# Tuning a nanobody against a DUF427 domain protein

The target is a DUF427 domain-containing protein from Actinomycetota.

Target sequence: MTKAVFDGVVLAESDDVKVVEGMTYFPLESLTEGVLLDSPTTSRCVWKGKARYWHVQGKSEIATDAAFAYEKPWPLARRLVSDRVAFWQGVEVVED

Starting nanobody: QVQLQESGGGLVQPGGSLRLSCAASGFTFSDYLMSWVRQAPGEGREWVSSISSGGSRTYYADSVKGRFTIARDNVKNTLYLLMDSLKSDDTAVYYCARNDVDSGRLSWGQGTQVTVSS

Co-folded model of the target and the binder:
């Protein structure tokens, strides 16, 4: 069982994660309700495509742009990152 | 026992202003980040704004940035949303929300209606 945790809040928990370039990707359906806040931030990866970002809500703080997903991944990435979200920037990923 | 009660909504003309309040009880208000969320008829809930537990950091959705101001008073356990330059697209029920760490869901109040029409 893999969990993503920020500021005392479990953001996602799943046995079905993918690790790509050191980032753990959780199924979208494993997200805790209400933990992602809209952000205008995007970035581009040369083989995965365009990433969309969200802020992550904890108990007392927000982690700015700490979640991202590739909503329309390019062909080589589709089986790895489609319909998944990854976390970084202060989010802890732990395994049981 | 978390209780959140929104007030201050009403009918206002485009370009007008309103100040929403949310009275909080049943938890240590100053320990929590608080948010405003809104829901227009037939639509999903849309995040509007958030404020850190101490009040020093504020965040806004792009659709309201520059027009809305979030604030809190940790002595009175009250969250505020000052809404200026209101538009018809702002018509919604506005909810005060807190992350419920124990259940993994947000706690919501009953909401206050804001209607912007000519």

All structures and outcomes here are computed predictions, untested by experiment.

## Around the three binding loops

Trial 1 makes Ser52→Asp in the binder's CDR2 (residues are numbered sequentially along each chain). The starting design has no reliable placement on the target, so the serine has no contacts to assign. The mutant ranks about level with the start, which remains the running best. Its placement is just as uncertain, and little can be learned about the added charge.

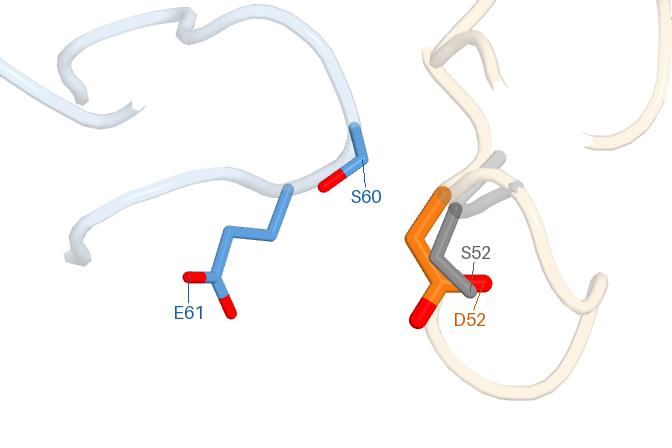
Ser52→Asp with target Ser60 and Glu61; in close-ups the old side chain is gray, the new one orange and the target's residues blue. In every panel, a dashed line is a polar contact in that particular model; the discussion ignores those that don't recur across predictions.

Trial 2 combines Tyr32→Lys + Leu33→Tyr in CDR1, where neither original residue has a defined partner. The pair scores below the start and is dropped. The nanobody still lacks a settled position, so contacts cannot explain the decline.

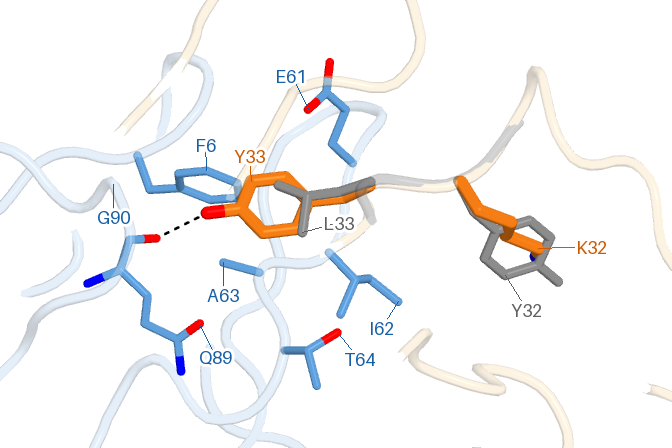
Tyr32→Lys + Leu33→Tyr, with the old binder laid onto the new pose, near target residues including Phe6, Glu61, Ile62 and Gln89.

Trial 3 pairs Ser50→Glu + Val101→Tyr, putting an acid in CDR2 and a ring in CDR3 at positions whose contacts are unknown. This design comes out behind in the prediction. It yields no trustworthy complex, and either mutation could be responsible.

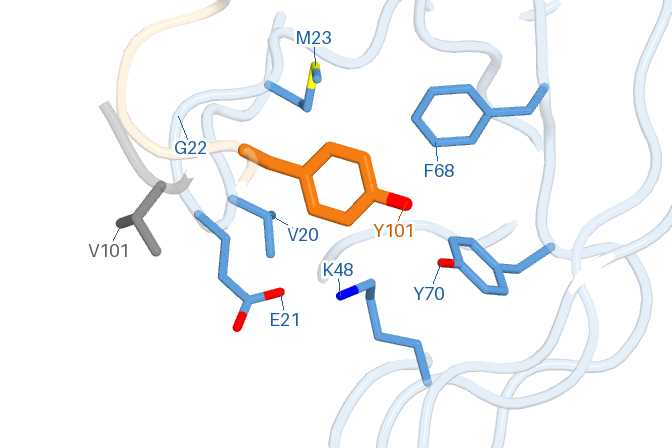
Val101→Tyr, with the old binder laid onto the new pose, near target residues including Glu21, Met23, Phe68 and Tyr70.

In trial 4, Ser50→Leu gives the same unplaced CDR2 position a hydrophobic side chain. The variant ranks worse than the start. With the docking unresolved, no structural reason can be given.

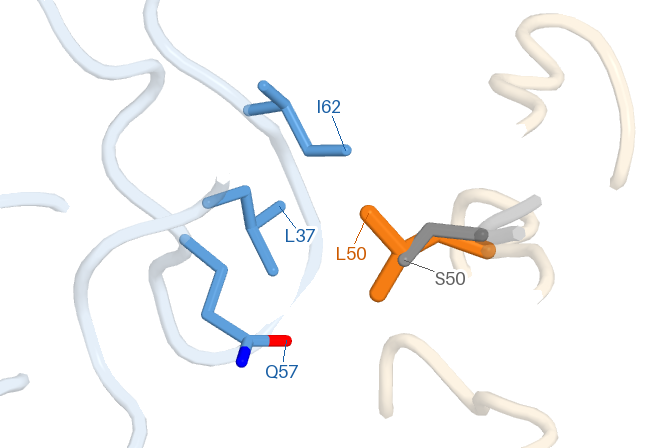
Ser50→Leu with target Leu37, Gln57 and Ile62.

Trial 5, Leu106→Asn, exchanges a CDR3 leucine with no established partner for a polar amide. It underperforms in silico, and the start stays in place. Again there is no dependable interface to interpret.

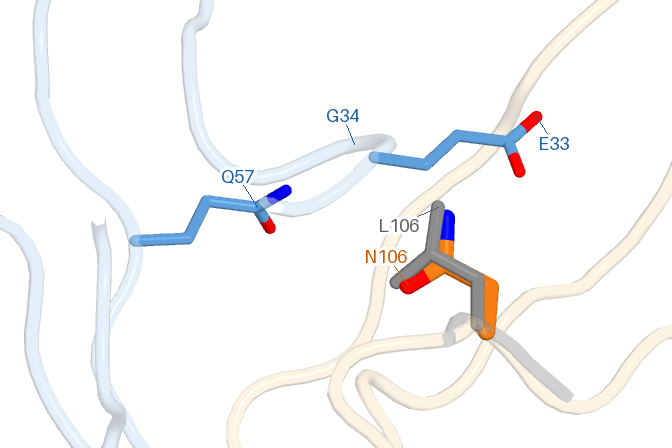
Leu106→Asn with target Glu33, Gly34 and Gln57.

Trial 6 makes Asn99→Phe + Gly104→Asn in CDR3, where the old residues likewise have no assignable contacts. The design scores far above the start and becomes the running best, with both mutations carried forward.

The nanobody now adopts a well-defined position. Its Phe99 rests against target Val9, Thr32, Val35 and Gln57. Its Asn104 lies against target Val10 and hydrogen bonds to that residue's backbone and to target Thr32. The ring probably buries a largely nonpolar patch, while the amide supplies directional bonds that help orient the loop. Replacing glycine may also reduce the loop's flexibility. Because the mutations arrive together, the gain belongs to the pair.

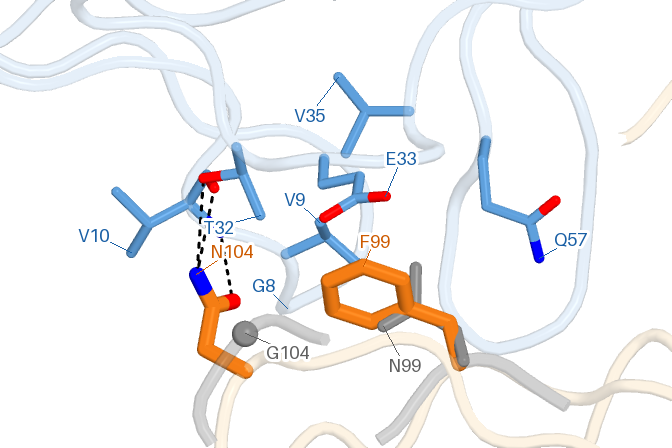
Asn99→Phe + Gly104→Asn with target residues including Val9, Val10, Thr32, Val35 and Gln57.

## CDR1 and CDR3 around target residues 57 to 62

Trial 7 makes Leu33→Ala in CDR1. The leucine touches target Ser60, Glu61 and Ile62, and its backbone hydrogen bonds to the backbone of target Lys59. Alanine comes out ahead in the prediction and joins Phe99 and Asn104 in the running best.

Binder Ala33 keeps the backbone bond and the contact with target Ser60. Elsewhere, binder Trp47 now meets target Asp38, binder Ser50 meets target Ile62, and binder Ser53 gains a hydrogen bond to the backbone of target Ser60. A likely reading is that the larger side chain holds this target loop slightly away, and trimming it lets neighboring residues settle in.

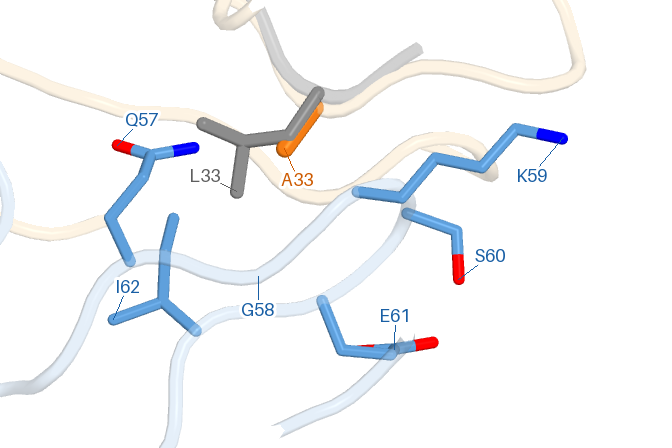
Leu33→Ala beside the target stretch from Gln57 to Ile62.

In trial 8, Phe99→Leu replaces the ring that touches target Val9, Thr32, Val35 and Gln57. The variant ranks far worse than the running best. Leucine reaches Val9 and Gln57 but loses Thr32 and Val35, although binder Asn104 now leans on target Thr32. Hydrophobicity alone seems insufficient here: the patch appears to need the reach and flat shape of a phenyl ring.

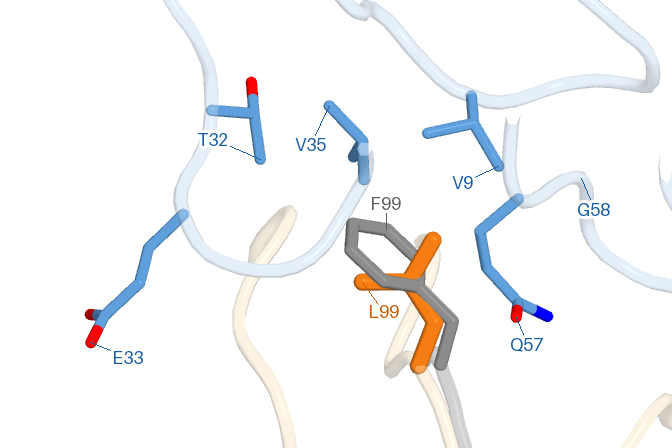
Phe99→Leu with target residues including Val9, Thr32, Val35 and Gln57.

Trial 9 combines Ala33→Ser + Asn104→Leu. The alanine contacts target Lys59 and Ser60, while the asparagine hydrogen bonds to target Val10 and Thr32. Together the mutations are predicted to be damaging.

Binder Ser33 retains alanine's contacts and adds hydrogen bonds to target Gln57 and the backbone of target Gly58 and Lys59. Binder Leu104 still touches target Val10 and Thr32, but its side chain cannot hydrogen bond. That loss may outweigh the serine's new bonds, or burying a hydroxyl may carry its own cost. The trial cannot separate these effects.

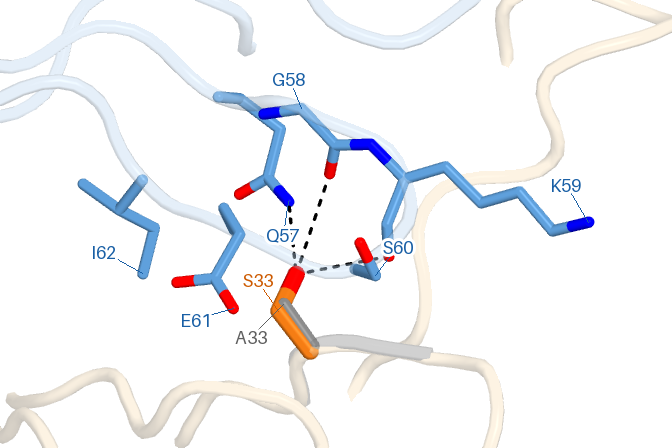
Ala33→Ser with target residues including Gln57, Gly58, Lys59 and Ser60.

Trial 10, Tyr32→Trp, enlarges a CDR1 ring that lies against target Lys59. The mutation is predicted to be tolerated without a clear benefit, so tyrosine stays. Tryptophan makes the same contact, and binder Val101 picks up target Gly8. Either ring presumably offers enough surface for the lysine.

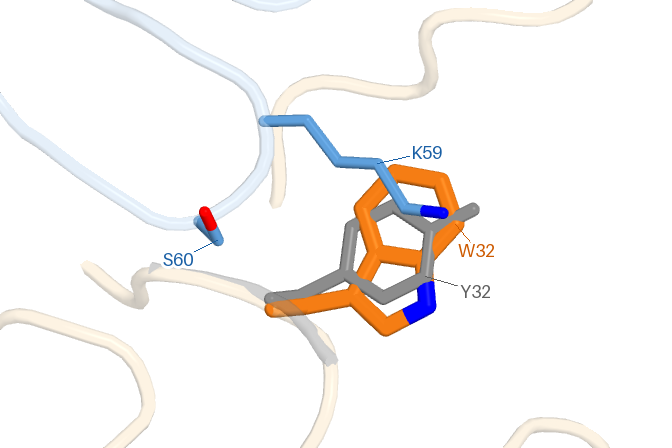
Tyr32→Trp with target Lys59 and Ser60.

## The surface facing target Leu37, His55 and Ile62

Trial 11 makes Ser50→Met + Tyr59→Leu in CDR2. The serine touches target Ile62. The tyrosine spans target His55, Ile62 and Thr64, hydrogen bonding to the Ile62 backbone and to Thr64. The pair falls far behind the running best in the prediction.

Binder Met50 reaches target Leu37, Gln57 and Ile62. Binder Leu59 keeps target His55 and Ile62 but loses the hydrogen bonds and its contact with target Thr64, which now bonds to binder Arg57. Removing the ring, crowding the interface with methionine, or both could account for the drop.

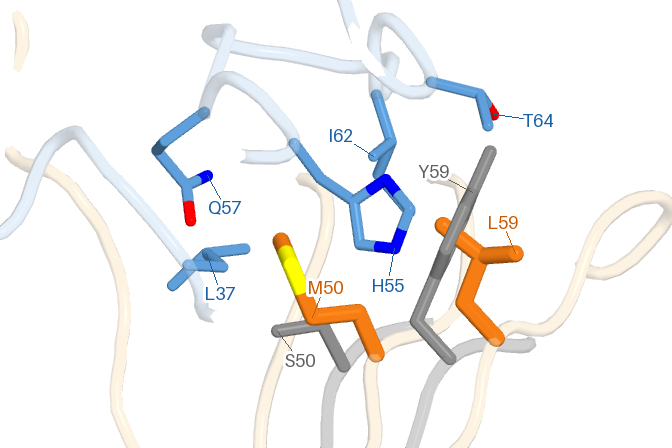
Ser50→Met + Tyr59→Leu with target Leu37, His55, Gln57, Ile62 and Thr64.

Trial 12, Tyr59→Phe, removes only the hydroxyl from the residue that bonds to target Ile62 and Thr64. It scores about the same as the running best, which keeps its tyrosine. The phenyl ring stays against target His55 and Ile62, while binder Arg57 takes over hydrogen bonding to the Ile62 backbone and Thr64. The hydroxyl therefore looks dispensable, at least when a neighbor can stand in for it.

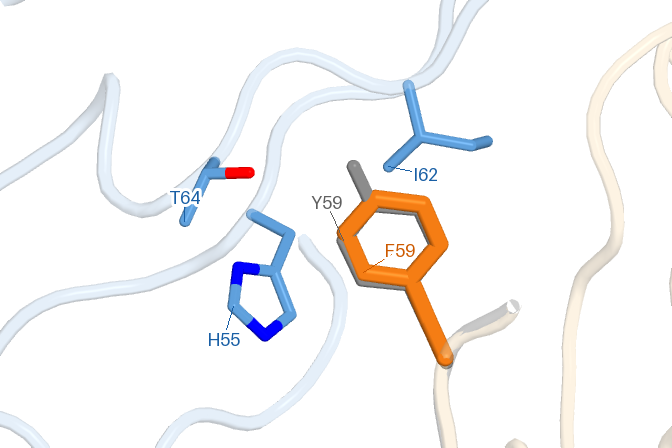
Tyr59→Phe with target His55, Ile62 and Thr64.

In trial 13, Ser35→Tyr enlarges a CDR1 residue that only grazes target Gln57. The result ranks worse. The tyrosine presses against target Leu37 and Gln57 and bonds to the backbone of target Gly34, and binder Ser50 gains a bond to target Gln57. However, binder Phe99 loses its contact with that glutamine, and binder Tyr59 loses its bond to the backbone of target Ile62. The bulky ring seems to make its contacts at the expense of existing ones.

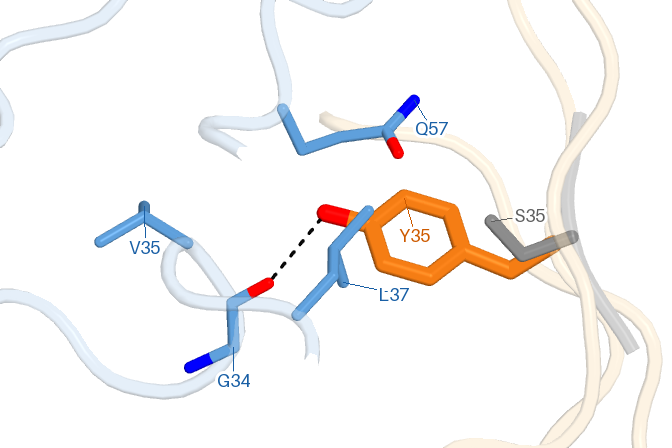
Ser35→Tyr with target Gly34, Val35, Leu37 and Gln57.

Trial 14 makes Arg57→Ser in CDR2, where the arginine just brushes target Ile62 and Thr64. The prediction is essentially unchanged, and the mutation is not kept. Serine has no lasting contact with the target, which suggests that the arginine contributes little while binder Tyr59 is present.

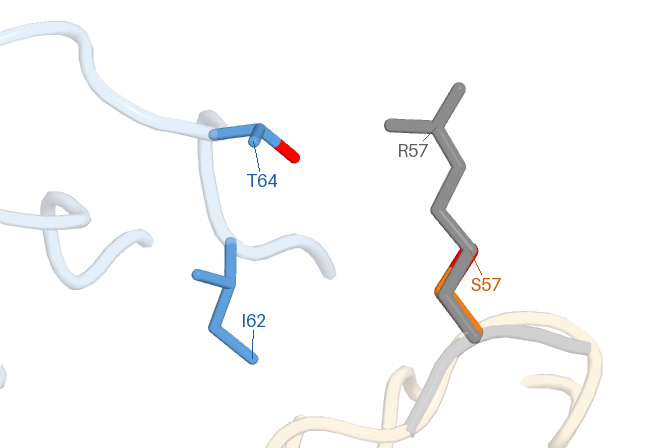
Arg57→Ser with target Ile62 and Thr64.

## Across CDR2 and CDR3

Trial 15 combines Ile51→Glu + Val101→Ile. Binder Ile51 has only a marginal contact with target Ile62, and binder Val101 sits against target Lys59. The pair performs on a par with the running best in silico and is left aside. Both new residues repeat the old contacts. Position 51 is probably too little involved for the charge to matter at the interface, and isoleucine preserves valine's branched, nonpolar character.

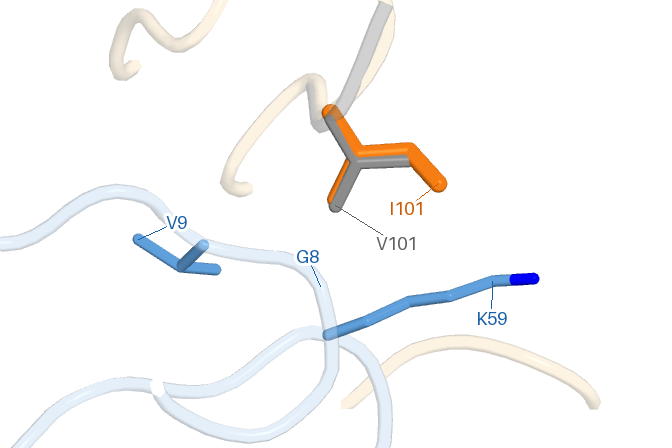
Val101→Ile with target Gly8, Val9 and Lys59.

Trial 16 makes Tyr59→Asn + Asn104→His. The tyrosine covers target His55, Ile62 and Thr64, and the original asparagine bonds to target Val10 and Thr32. This variant scores far below the running best.

Binder Asn59 still touches target His55 and bonds to target Thr64, but loses target Ile62. Binder His104 merely skims target Thr32 and Glu33, without the former hydrogen bonds. Weakening two separate parts of the interface plausibly explains the large decline, though each mutation's share is unknown.

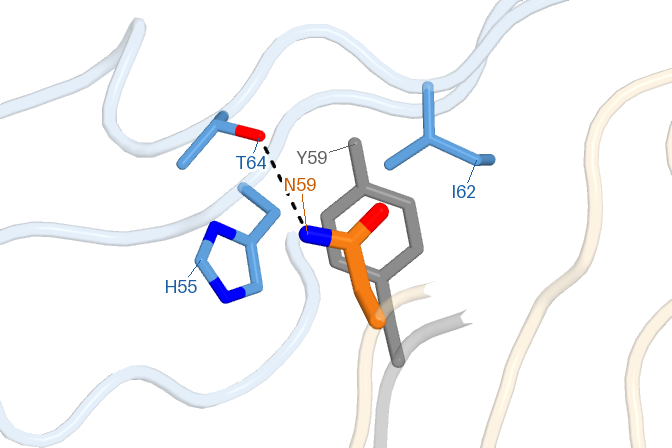
Tyr59→Asn with target His55, Ile62 and Thr64.

In trial 17, Phe99→Lys puts a flexible, charged chain where the ring meets target Val9, Thr32, Val35 and Gln57. It is predicted to be severely damaging. Lysine keeps Val9 and Gln57 and bonds to the backbone of target Glu33, but, like leucine, misses Thr32 and Val35. Binder Asn104 shifts its packing from target Val10 to Thr32, and binder Ser50 loses target Ile62. Incomplete coverage of the patch is a likely cause, perhaps compounded by partly burying a charge.

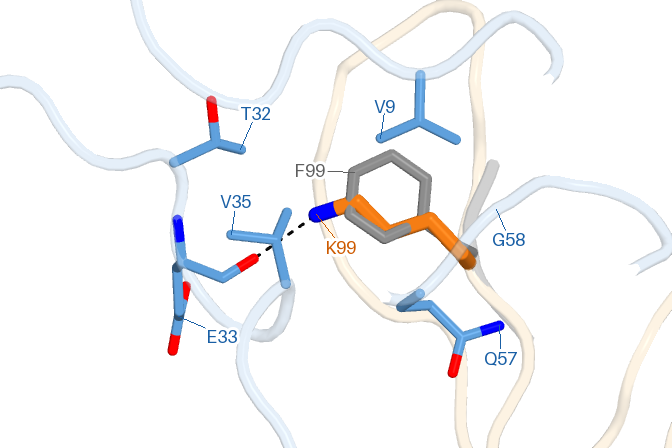
Phe99→Lys with target residues including Val9, Thr32, Glu33, Val35 and Gln57.

Trial 18 pairs Phe99→Tyr + Val101→Gln, adding a hydroxyl to the ring on that same patch and replacing the valine beside target Lys59. The combination underperforms the running best in silico.

Binder Tyr99 retains only target Val9, binder Gln101 scarcely reaches target Gly8 and Lys59, and binder Asn104 no longer rests on target Val10. The hydroxyl may keep the ring from seating fully, although the glutamine could also contribute to the decline.

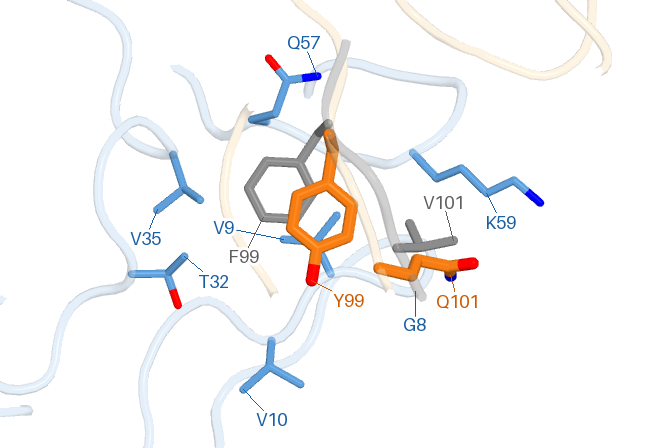
Phe99→Tyr + Val101→Gln with target residues including Gly8, Val9, Val10, Val35 and Lys59.

Trial 19 makes Ser52→Asn in CDR2, where the serine lightly touches target Ser60 and Glu61. The two designs rank about equally, so serine stays. Asparagine lies against target Glu61 and hydrogen bonds to it, and binder Ala33 gains a contact with target Ile62. These additions bring no clear advantage, perhaps because the new bond only replaces bonds to water.

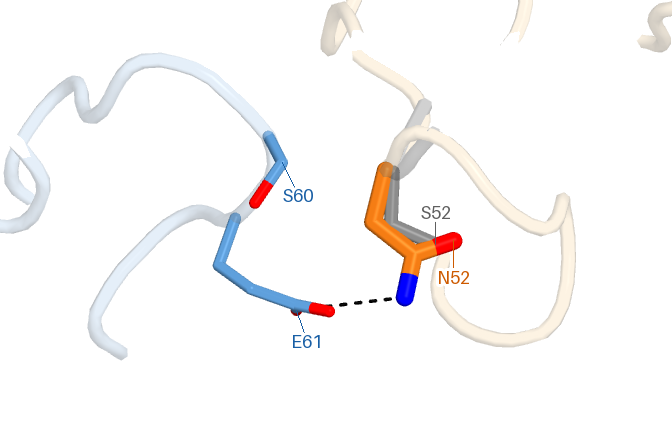
Ser52→Asn with target Ser60 and Glu61.

## The whole interface

The overall best is the design from trial 7, carrying Leu33→Ala + Asn99→Phe + Gly104→Asn. It ranks far better than the start and has a confidently predicted interface.

Final nanobody: QVQLQESGGGLVQPGGSLRLSCAASGFTFSDYAMSWVRQAPGEGREWVSSISSGGSRTYYADSVKGRFTIARDNVKNTLYLLMDSLKSDDTAVYYCARFDVDSNRLSWGQGTQVTVSS

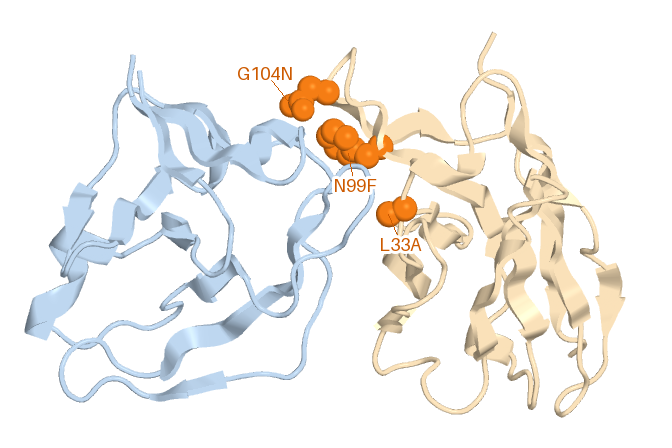
The whole final complex, with the target pale blue, the binder pale orange and the side chains that differ from the start as orange spheres.

Against this target, the predictions favor phenylalanine at binder position 99, covering target Val9, Thr32, Val35 and Gln57. This is the clearest preference, since leucine or lysine alone ranks far worse. They also favor asparagine at binder position 104, bonding to target Thr32 and the Val10 backbone, although that position is only ever changed alongside another.

Along the target loop from Gly58 to Thr64, the predictions favor a small alanine at binder position 33, whose backbone bonds to that of target Lys59. Binder position 59 appears to suit an aromatic ring, either tyrosine or phenylalanine, over target His55 and Ile62. Binder Tyr32 and Val101 rest against target Lys59 and accept similar side chains, while binder Ser53 bonds to target Ser60. The modelled framework contributes too, though it is never varied: binder Arg45 forms a salt bridge with target Glu33, binder Trp47 meets target Leu37 and Asp38, and binder Asp62 touches target Pro40.

The predictions disfavor a smaller or charged residue at binder position 99, a bulky ring at 35, and combinations that remove the ring at 59 or the amide at 104. The mutations tried at binder positions 51, 52 and 57 make little difference. Overall, they favor preserving the fit of CDR3 and leaving room for the target loop over adding contacts for their own sake.